Researcher: The target is a cyanobacterial phosphatase: MAQIYNFLQLEDDIATAGQPTEAQFAAIQAAGYHVVINLAPPSSTNALPNEQALVEAQGMTYVHIPVLWEEPTLADVQQFFGILQAYAETPVFIHCAKNMRVSAFMYLYRRLCEGVDETVAKRALHAMWVPNDRWQTFIEQVVQYYQQH

The starting binder is an antibody Fv: VH: EVQLQESGPSLVKPSQTLSLTCSVTGDSFTINLPSWIRKFPGNKLEYMGYISGEGDTEYHPSLKSRISITRDTSKNQYYLQLNSVTTEDTATYYCASGLFDVWGAGTTVTVSS VL: DIVLTQSPATLSVTPGDSVSLSCRASQSVKSHLHWYQQKSHESPRLLIKYRSELASGIPSRFSGSGSGTDFTLSINSVETEDFGMYFCQQEYHAFLTFGGGTKLEIK

Predicted starting complex, target first:
């Protein structure tokens, strides 16, 4: 598991990473994960065109939520939160190309759904990257939405 | 494999500035979020703060007025500066990475006149 | 601020005994609790993350359980190499906080 690109575990039974190789899905299954969530669109660096088949061949469930790097949306976040809540009792592995989209979405999940303190959640995000202006604006917009609703 | 090693003076006088260096050796692509932690006499551990790979810092509120964490990426070195020390700053100082899965060996600093 | 209270402060045992170490949080940390071991003259070593997940290379005689405010580290059949300090640490509330430690020593 730790050999998967940019691997980081952020929650009980939730692991995050960059793009796994084809061979690494067997290790993900062997570590006890039952669901793979991919946030990378098919145009991402090192994307695997057959990833759904690879994941399902291991007996795992595959969920694809393609998040555009240039235009992440509130709808993407809402879908992501819904999937994590639906699989709350199941070990989940979440990846994109470099764990940048995933770490930002997990920051939002941990802060807004799990109630992790903002500074603690931000520390884990900063282990992967400090969001650029576009992603920081997006993050703030999502937070404002959930604070009003 | 990544290794962390702290260095600096073992004795600092009250009111002076404590300066420590964390040197990173091995494959640096696996070190995330260099952080400083100290252990007081009596085995109390205190998280002090971090610096990100992009230079952003965050500090424990109780230290924020006196602490500075900086880096030199060309040397793979990270620095702790703690101003206006007192005997209460006597501790073993560690640098660590990520979710504290890799720790340096630690360096003991005594603050005494 | 959140306080993590570890008990007992010292636990004296004979090798081969099974033991449990307690960590109690003053507020819920849900599952965001980690355990570290520190042997004499060594650096801290991550044992357990997120209450129950063994860190890489940690023997299966170590296990963790609990949630919310009450957490337990268990060592099944203590070995001589296990003597030392054990710390819990929370990653839910600002700021990252360690417990006061439990010393595991030979009886």
């Amino acid at each position: 598991m730790a050999q998967i690109y940019n691997f980081l575990q952020l929650e009980d039974d939730i692991a995050t990473a960059g793009q796994p190789t084809e061979a690494q899905f067997a290790a993900i299954q062997a570590a006890g994960y039952h669901v793979v969530i991919n946030l990378a669109p098919p145009s991402s660096t090192n994307a695997l065109p057959n990833e759904q088949a690879l994941v399902e061949a291991q007996g795992m469930t595959y969920v694809h939520i393609p998040v555009l790097w240039e235009e992440p949306t509130l709808a993407d976040v809402q879908q992501f939160f819904g999937i994590l809540q639906a699989y709350a009792e199941t070990p989940v592995f979440i990846h994109c190309a470099k764990n940048m989209r995933v770490s930002a979405f997990m920051y939002l999940y941990r802060r807004l759904c799990e109630g992790v303190d903002e500074t603690v959640a931000k520390r884990a995000l900063h282990a992967m990257w400090v969001p650029n202006d576009r992603w920081q604006t997006f993050i703030e917009q999502v937070v404002q939405y959930y604070q009003q609703h | 494999e990544v290794q962390l090693q702290e260095s600096g003076p073992s004795l600092v006088k009250p009111s002076q500035t404590l300066s420590l260096t964390c040197s990173v050796t091995g494959d640096s692509f696996t070190i995330n979020l260099p952080s400083w932690i100290r252990k007081f006499p009596g085995n109390k551990l205190e998280y002090m703060g971090y610096i990100s790979g992009e230079g952003d810092t965050e500090y424990h509120p109780s230290l924020k007025s006196r602490i500075s964490i900086t880096r030199d990426t060309s040397k793979n070195q990270y620095y702790l500066q703690l101003n206006s020390v007192t005997t209460e700053d006597t501790a073993t100082y560690y640098c660590a990475s990520g979710l504290f899965d890799v720790w340096g060996a630690g360096t003991t600093v005594t603050v005494s006149s | 601020d959140i306080v993590l209270t570890q008990s007992p402060a010292t636990l004296s045992v004979t090798p081969g005994d099974s033991v449990s170490l307690s960590c109690r949080a003053s507020q819920s940390v849900k599952s965001h609790l980690h355990w570290y071991q520190q042997k004499s003259h060594e650096s801290p070593r991550l044992l357990i993350k997120y209450r129950s997940e063994l860190a890489s290379g940690i023997p299966s005689r170590f296990s963790g359980s609990g949630s919310g405010t009450d957490f337990t580290l268990s060592i099944n059949s203590v070995e001589t190499e296990d003597f030392g300090m054990y710390f819990c640490q929370q990653e839910y509330h600002a700021f990252l906080t360690f417990g006061g430690g439990t010393k595991l020593e030979i009886k």

Where do they meet?

Modeller: Numbering runs sequentially along each chain. VH sits on target R123, H126, A127 and V130. VL covers the target's Q9–D12 stretch and E114–V120. All structures and binding changes here are computed, with none measured in the lab.

Researcher: Would VL Y92→V hurt binding?

Modeller: Yes, it's predicted to hurt badly. This CDR-L3 tyrosine lies against target E114, G115 and V116 and hydrogen-bonds to the backbone there. Valine probably can't cover that surface, and no reliable complex emerges.

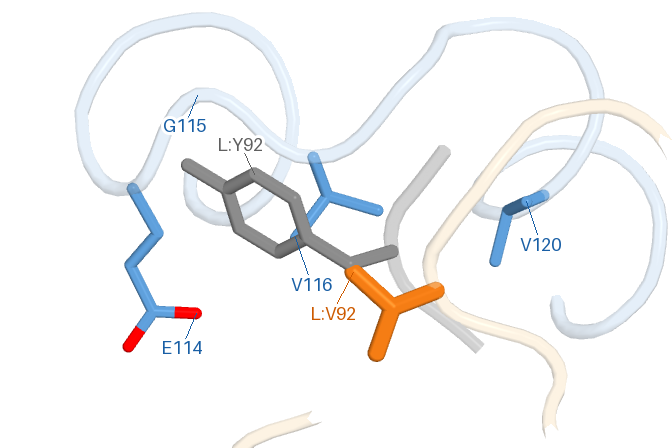
VL Y92→V near target E114, G115 and V116, with the old side chain gray, the new one orange and target residues blue. Only one of the repeated predictions is pictured each time, with dashes for its possible hydrogen bonds; a bond that most other predictions lack is treated as absent in the text.

Researcher: What's the verdict on VL S31→K?

Modeller: Unfavourable, with weaker predicted binding. Either CDR-L1 residue only grazes target D12, so lysine gains no salt bridge, while VL Y50 loses its contacts with target Q9. The long side chain may unsettle its neighbours.

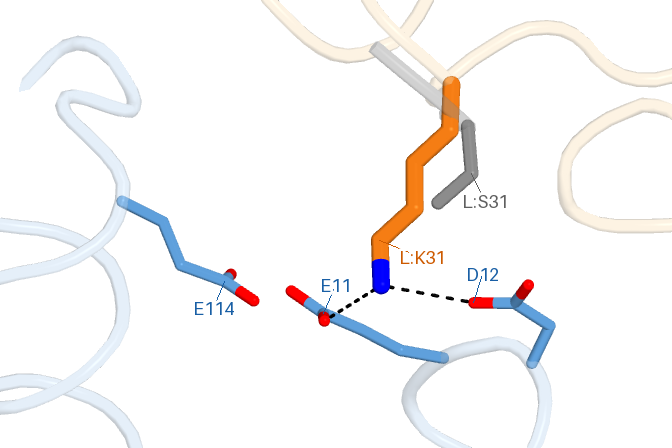
VL S31→K near target E11, D12 and E114.

Researcher: What's the binding outcome of VH S35→Q + VL R51→F + VL E91→R?

Modeller: A large predicted reduction, with no dependable pose. VH S35 hydrogen-bonds to target R123, VL R51 pairs with target D12, and VL E91 lies near target R110 and R123. Losing a salt bridge or crowding arginines together could each cost, but the three mutations can't be separated.

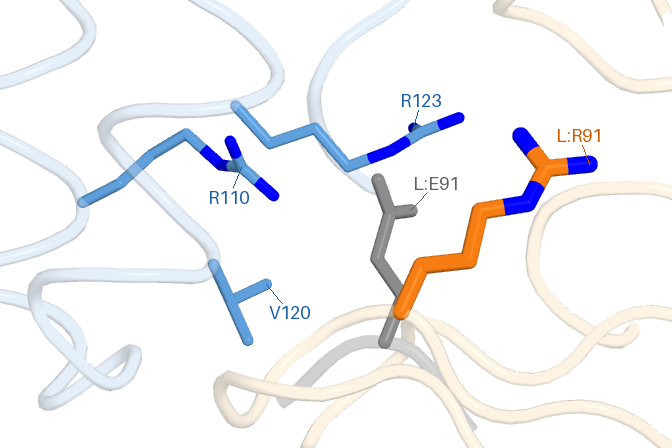
VL E91→R laid onto the earlier pose, near target R110, V120 and R123.

Researcher: Imagine a version differing only by VL Y92→G. How would its affinity compare?

Modeller: Much lower predicted affinity, again without a settled complex. Glycine, like valine, could in principle keep the backbone hydrogen bond to target D117, so the tyrosine side chain seems to be what matters.

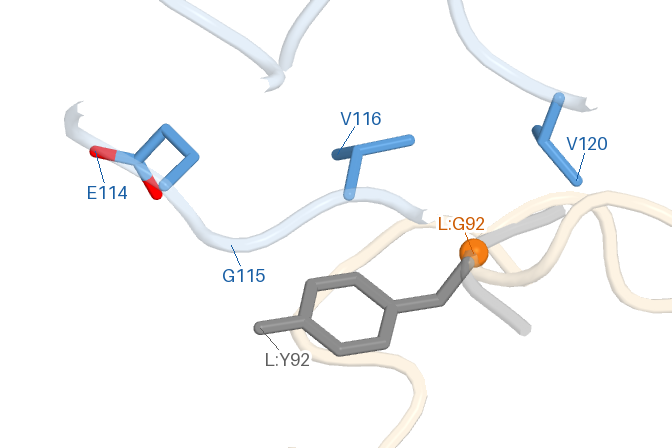
VL Y92→G laid onto the earlier pose, near target E114, G115 and V116.

Researcher: Would VL H32→Y hurt?

Modeller: No, it should help in the model, and it becomes the current lead. Tyrosine keeps this CDR-L1 position's hydrogen bond to target E11 and its packing on E11 and V116, and also reaches E114. The larger ring probably fills the space better, though VL A94 leaves target D117.

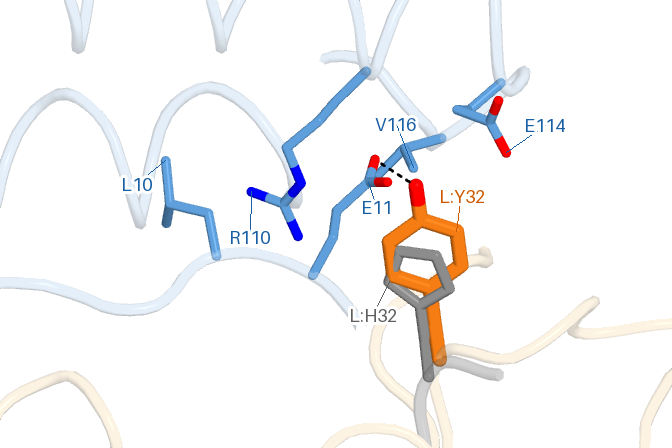
VL H32→Y near target E11, E114 and V116.

Researcher: What's your verdict on VH S52→T?

Modeller: Neutral. Predicted binding is about unchanged, so the current lead stays. Serine in CDR-H2 rests on target H126. Threonine, one methyl larger, also touches V130, without evident benefit.

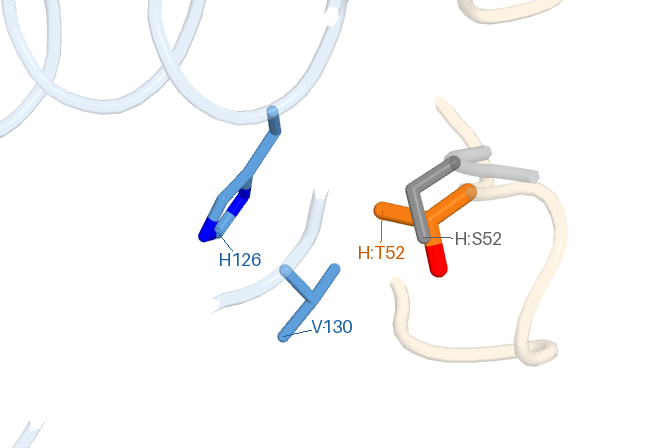
VH S52→T near target H126 and V130.

Researcher: And the outcome of VH L33→W?

Modeller: A steep predicted drop. This CDR-H1 leucine nestles against target R123, H126 and A127. Tryptophan yields no trustworthy pose, perhaps because its double ring is too large for that spot.

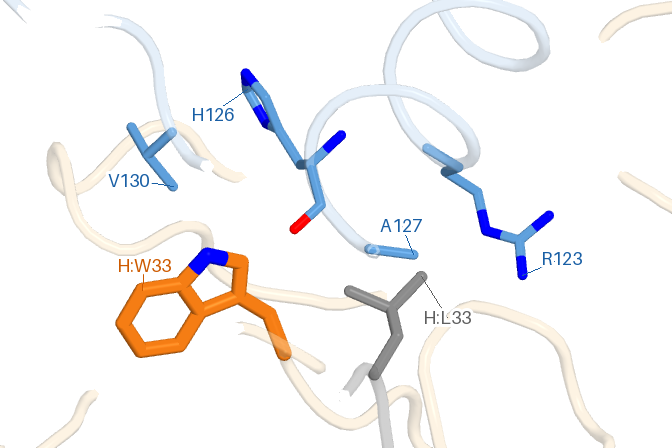
VH L33→W near target R123, H126, A127 and V130.

Researcher: Suppose the only difference is VH L33→Y. How does affinity compare?

Modeller: It's predicted to be far lower. Tyrosine trades leucine's three partners for target V130 alone. VH Y50 also loses its hydrogen bond to target H126, and VH E58 its salt bridge to target K122.

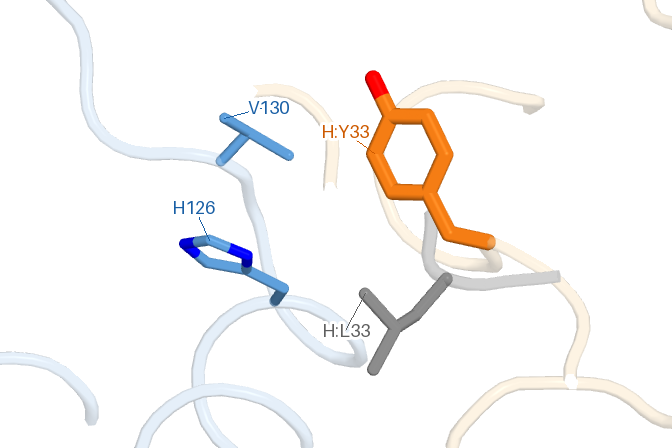
VH L33→Y near target H126 and V130, with the old binder laid onto the new pose.

Researcher: Would VL L96→Y weaken binding?

Modeller: Yes, sharply, by the prediction. Leucine in CDR-L3 fits against target V120 and R123. A longer, polar-tipped ring may not fit there, and the model finds no convincing complex.

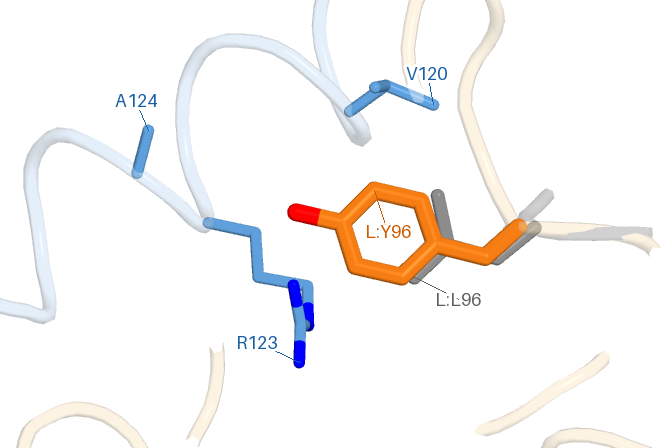
VL L96→Y laid onto the earlier pose, near target V120, R123 and A124.

Researcher: What's the verdict on VL E53→V?

Modeller: Favourable: predicted binding improves, and this becomes the current lead. The CDR-L2 glutamate hydrogen-bonds to target Q9 but sits close to the acidic D12 and D13. Valine gives up that bond and packs against D12, while VL A94 regains target D117. Relief from charge repulsion probably outweighs the lost bond.

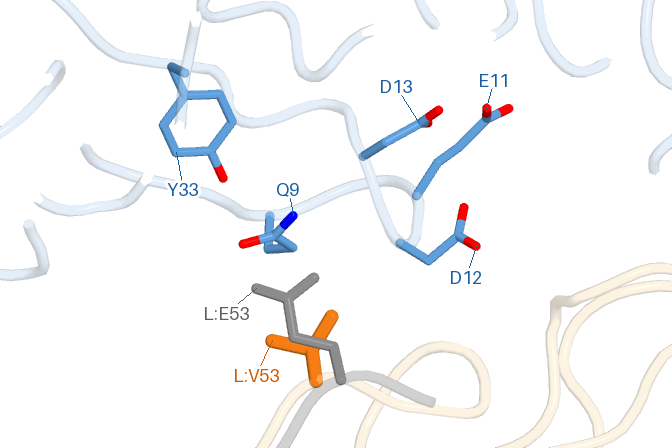
VL E53→V near target Q9, D12 and D13.

Researcher: What comes of VH I31→Y + VL Y32→R + VL Y50→G?

Modeller: A large reduction in modelled binding. VH Y31 only brushes target A127. VL R32 forms salt bridges with target E11 and E114 but approaches the positive R110. Glycine removes VL Y50's packing along target Q9–D12 and its hydrogen bonds to that backbone. That loss is a plausible cause, though no mutation is isolated.

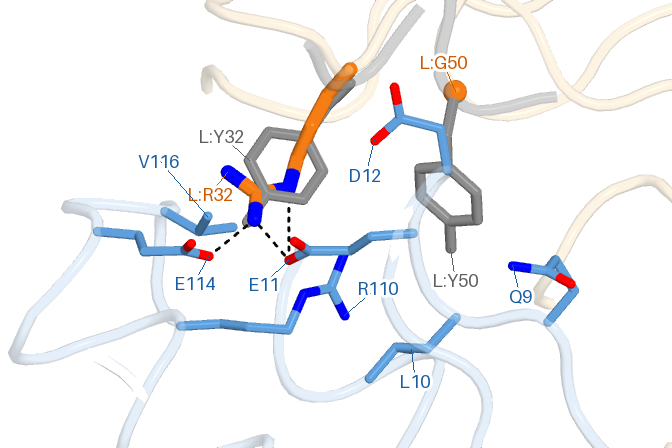
VL Y32→R + VL Y50→G near target Q9–D12, R110 and E114.

Researcher: Picture the current lead with just VL S31→T. How does it compare?

Modeller: Comparable predicted affinity, so it isn't kept. Threonine, like serine, is small and hardly meets target D12.

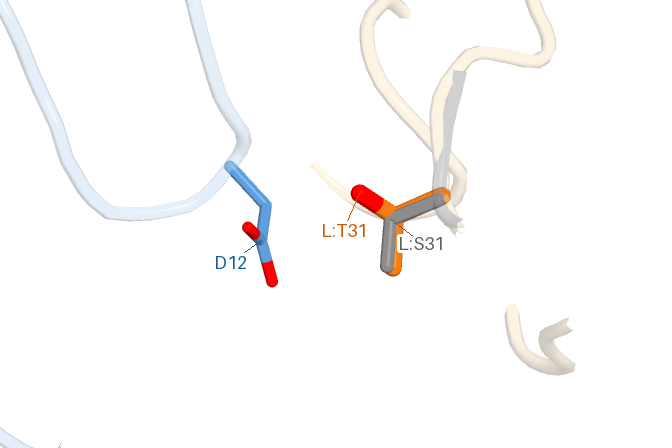
VL S31→T near target D12.

Researcher: Would VH L33→F hurt?

Modeller: No, likely no real effect in the model, and leucine stays. Phenylalanine keeps target H126 and swaps R123 and A127 for V130. VH Y50's hydrogen bond to H126 goes, but VH G53 gains one, and VH E54 pairs with target K122. These may compensate. Tyrosine's extra hydroxyl may be what this position can't accommodate, although it was tested on an earlier lead.

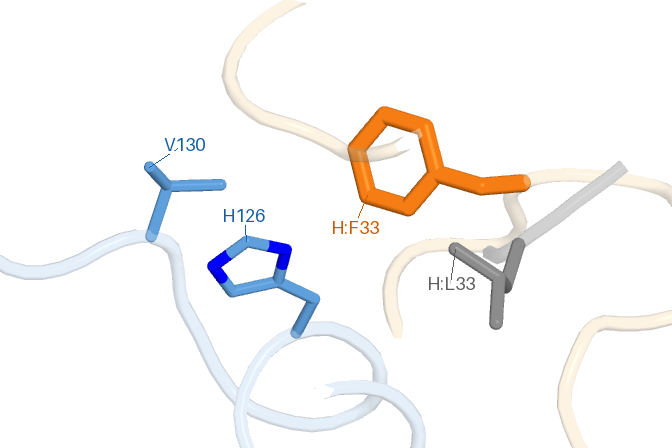
VH L33→F near target H126 and V130, with the old binder laid onto the new pose.

Researcher: Your verdict on VL S31→G?

Modeller: Neutral, with predicted binding unchanged and serine retained. The faint contact with target D12 disappears at no evident cost, suggesting it contributes little.

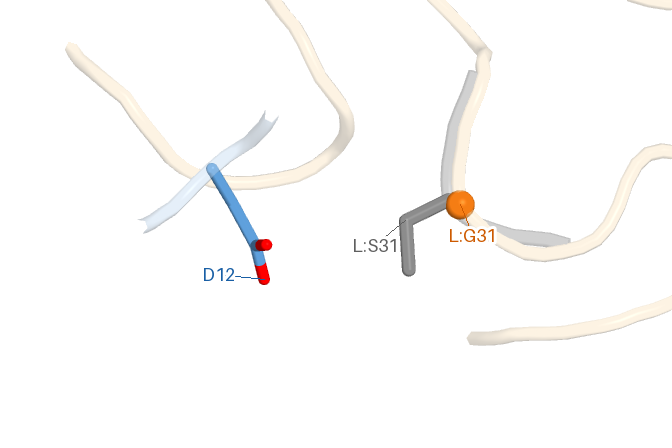
VL S31→G near target D12.

Researcher: What's the binding outcome of VH F29→G?

Modeller: No meaningful predicted shift, so the current lead stands. Neither residue makes lasting target contact from this CDR-H1 position. Removing a ring could still affect folding, which this comparison doesn't address.

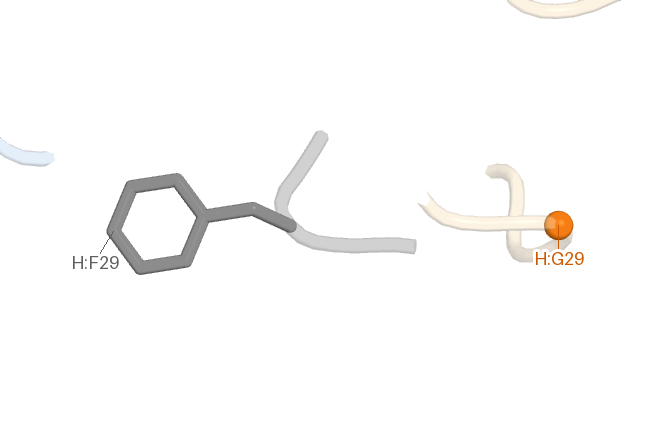
VH F29→G with the old binder laid onto the new pose and no target residue close enough to draw.

Researcher: Imagine VH P34→W + VH S52→T + VH D56→V. How would affinity compare?

Modeller: Higher predicted affinity, and all three enter the current lead. VH T52 touches target H126 and V130, and VH V56 replaces a charge against V130 with a hydrophobic group.

VH W34, like the proline, makes no steady contact but may reshape CDR-H1: VH N32 now hydrogen-bonds to target H126's backbone and touches M128. Target R123 loses its hydrogen bonds to VH S35 and G98 and its packing with VH L33, but gains VH L99. VH S52→T was neutral alone on an earlier lead, and the credit here can't be divided.

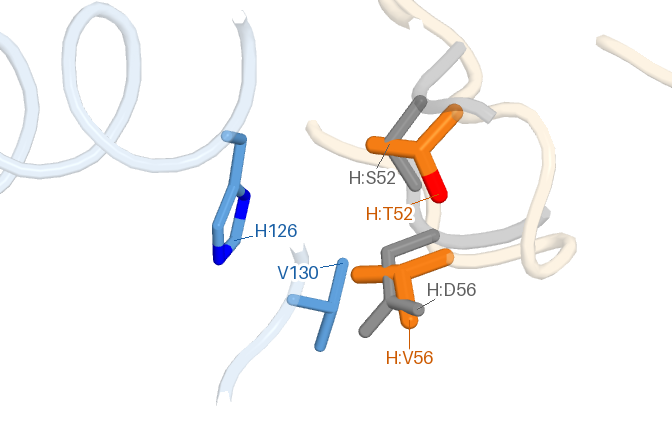
VH S52→T + VH D56→V near target H126 and V130.

Researcher: Would VH Y50→S hurt?

Modeller: No real effect is predicted, and tyrosine stays. Its CDR-H2 ring lies against target R123 and H126 and hydrogen-bonds to H126. Serine bonds to R123 instead. VH L33, S35 and Y47 also engage R123 as VH L99 lets go, which may make up for the ring.

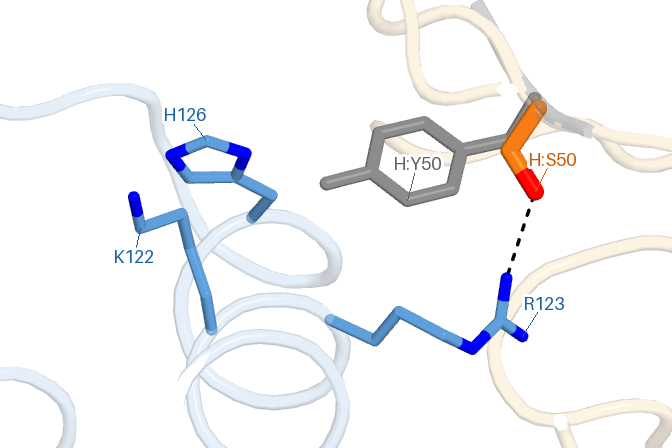
VH Y50→S near target K122, R123 and H126.

Researcher: Which candidate is best overall?

Modeller: The one carrying VH P34→W + VH S52→T + VH D56→V + VL H32→Y + VL E53→V. Its modelled interface is confident, and its predicted binding is far better than the starting design's.

Its sequence is: VH: EVQLQESGPSLVKPSQTLSLTCSVTGDSFTINLWSWIRKFPGNKLEYMGYITGEGVTEYHPSLKSRISITRDTSKNQYYLQLNSVTTEDTATYYCASGLFDVWGAGTTVTVSS VL: DIVLTQSPATLSVTPGDSVSLSCRASQSVKSYLHWYQQKSHESPRLLIKYRSVLASGIPSRFSGSGSGTDFTLSINSVETEDFGMYFCQQEYHAFLTFGGGTKLEIK

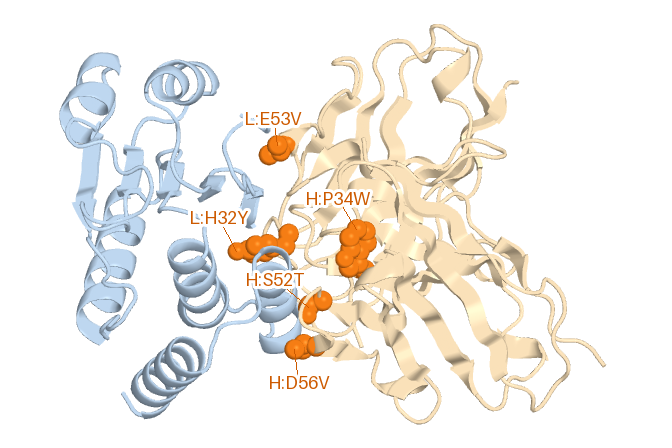
The whole final complex, target pale blue and binder pale orange, with side chains changed from the start as orange spheres.

Researcher: What does this target want from a binder?

Modeller: On VL, the predictions favour tyrosines at 92, on target E114–V116, and at 32, between E11 and E114. They favour leucine at 96 against V120 and R123, and valine over glutamate at 53 beside D12. The best design also keeps VL Y50 along target Q9–D12, and pairs VL K30, R51 and E91 with target E114, D12 and R110 respectively, though none of those four was tested alone.

On VH, they favour leucine or phenylalanine at 33 by target H126, and W34, T52 and V56 as a set, the last two against target V130. VH 50 accepts tyrosine or serine.

They argue against shrinking VL 92, tyrosine at VL 96, tyrosine or tryptophan at VH 33, and lysine at VL 31, where small residues do equally well.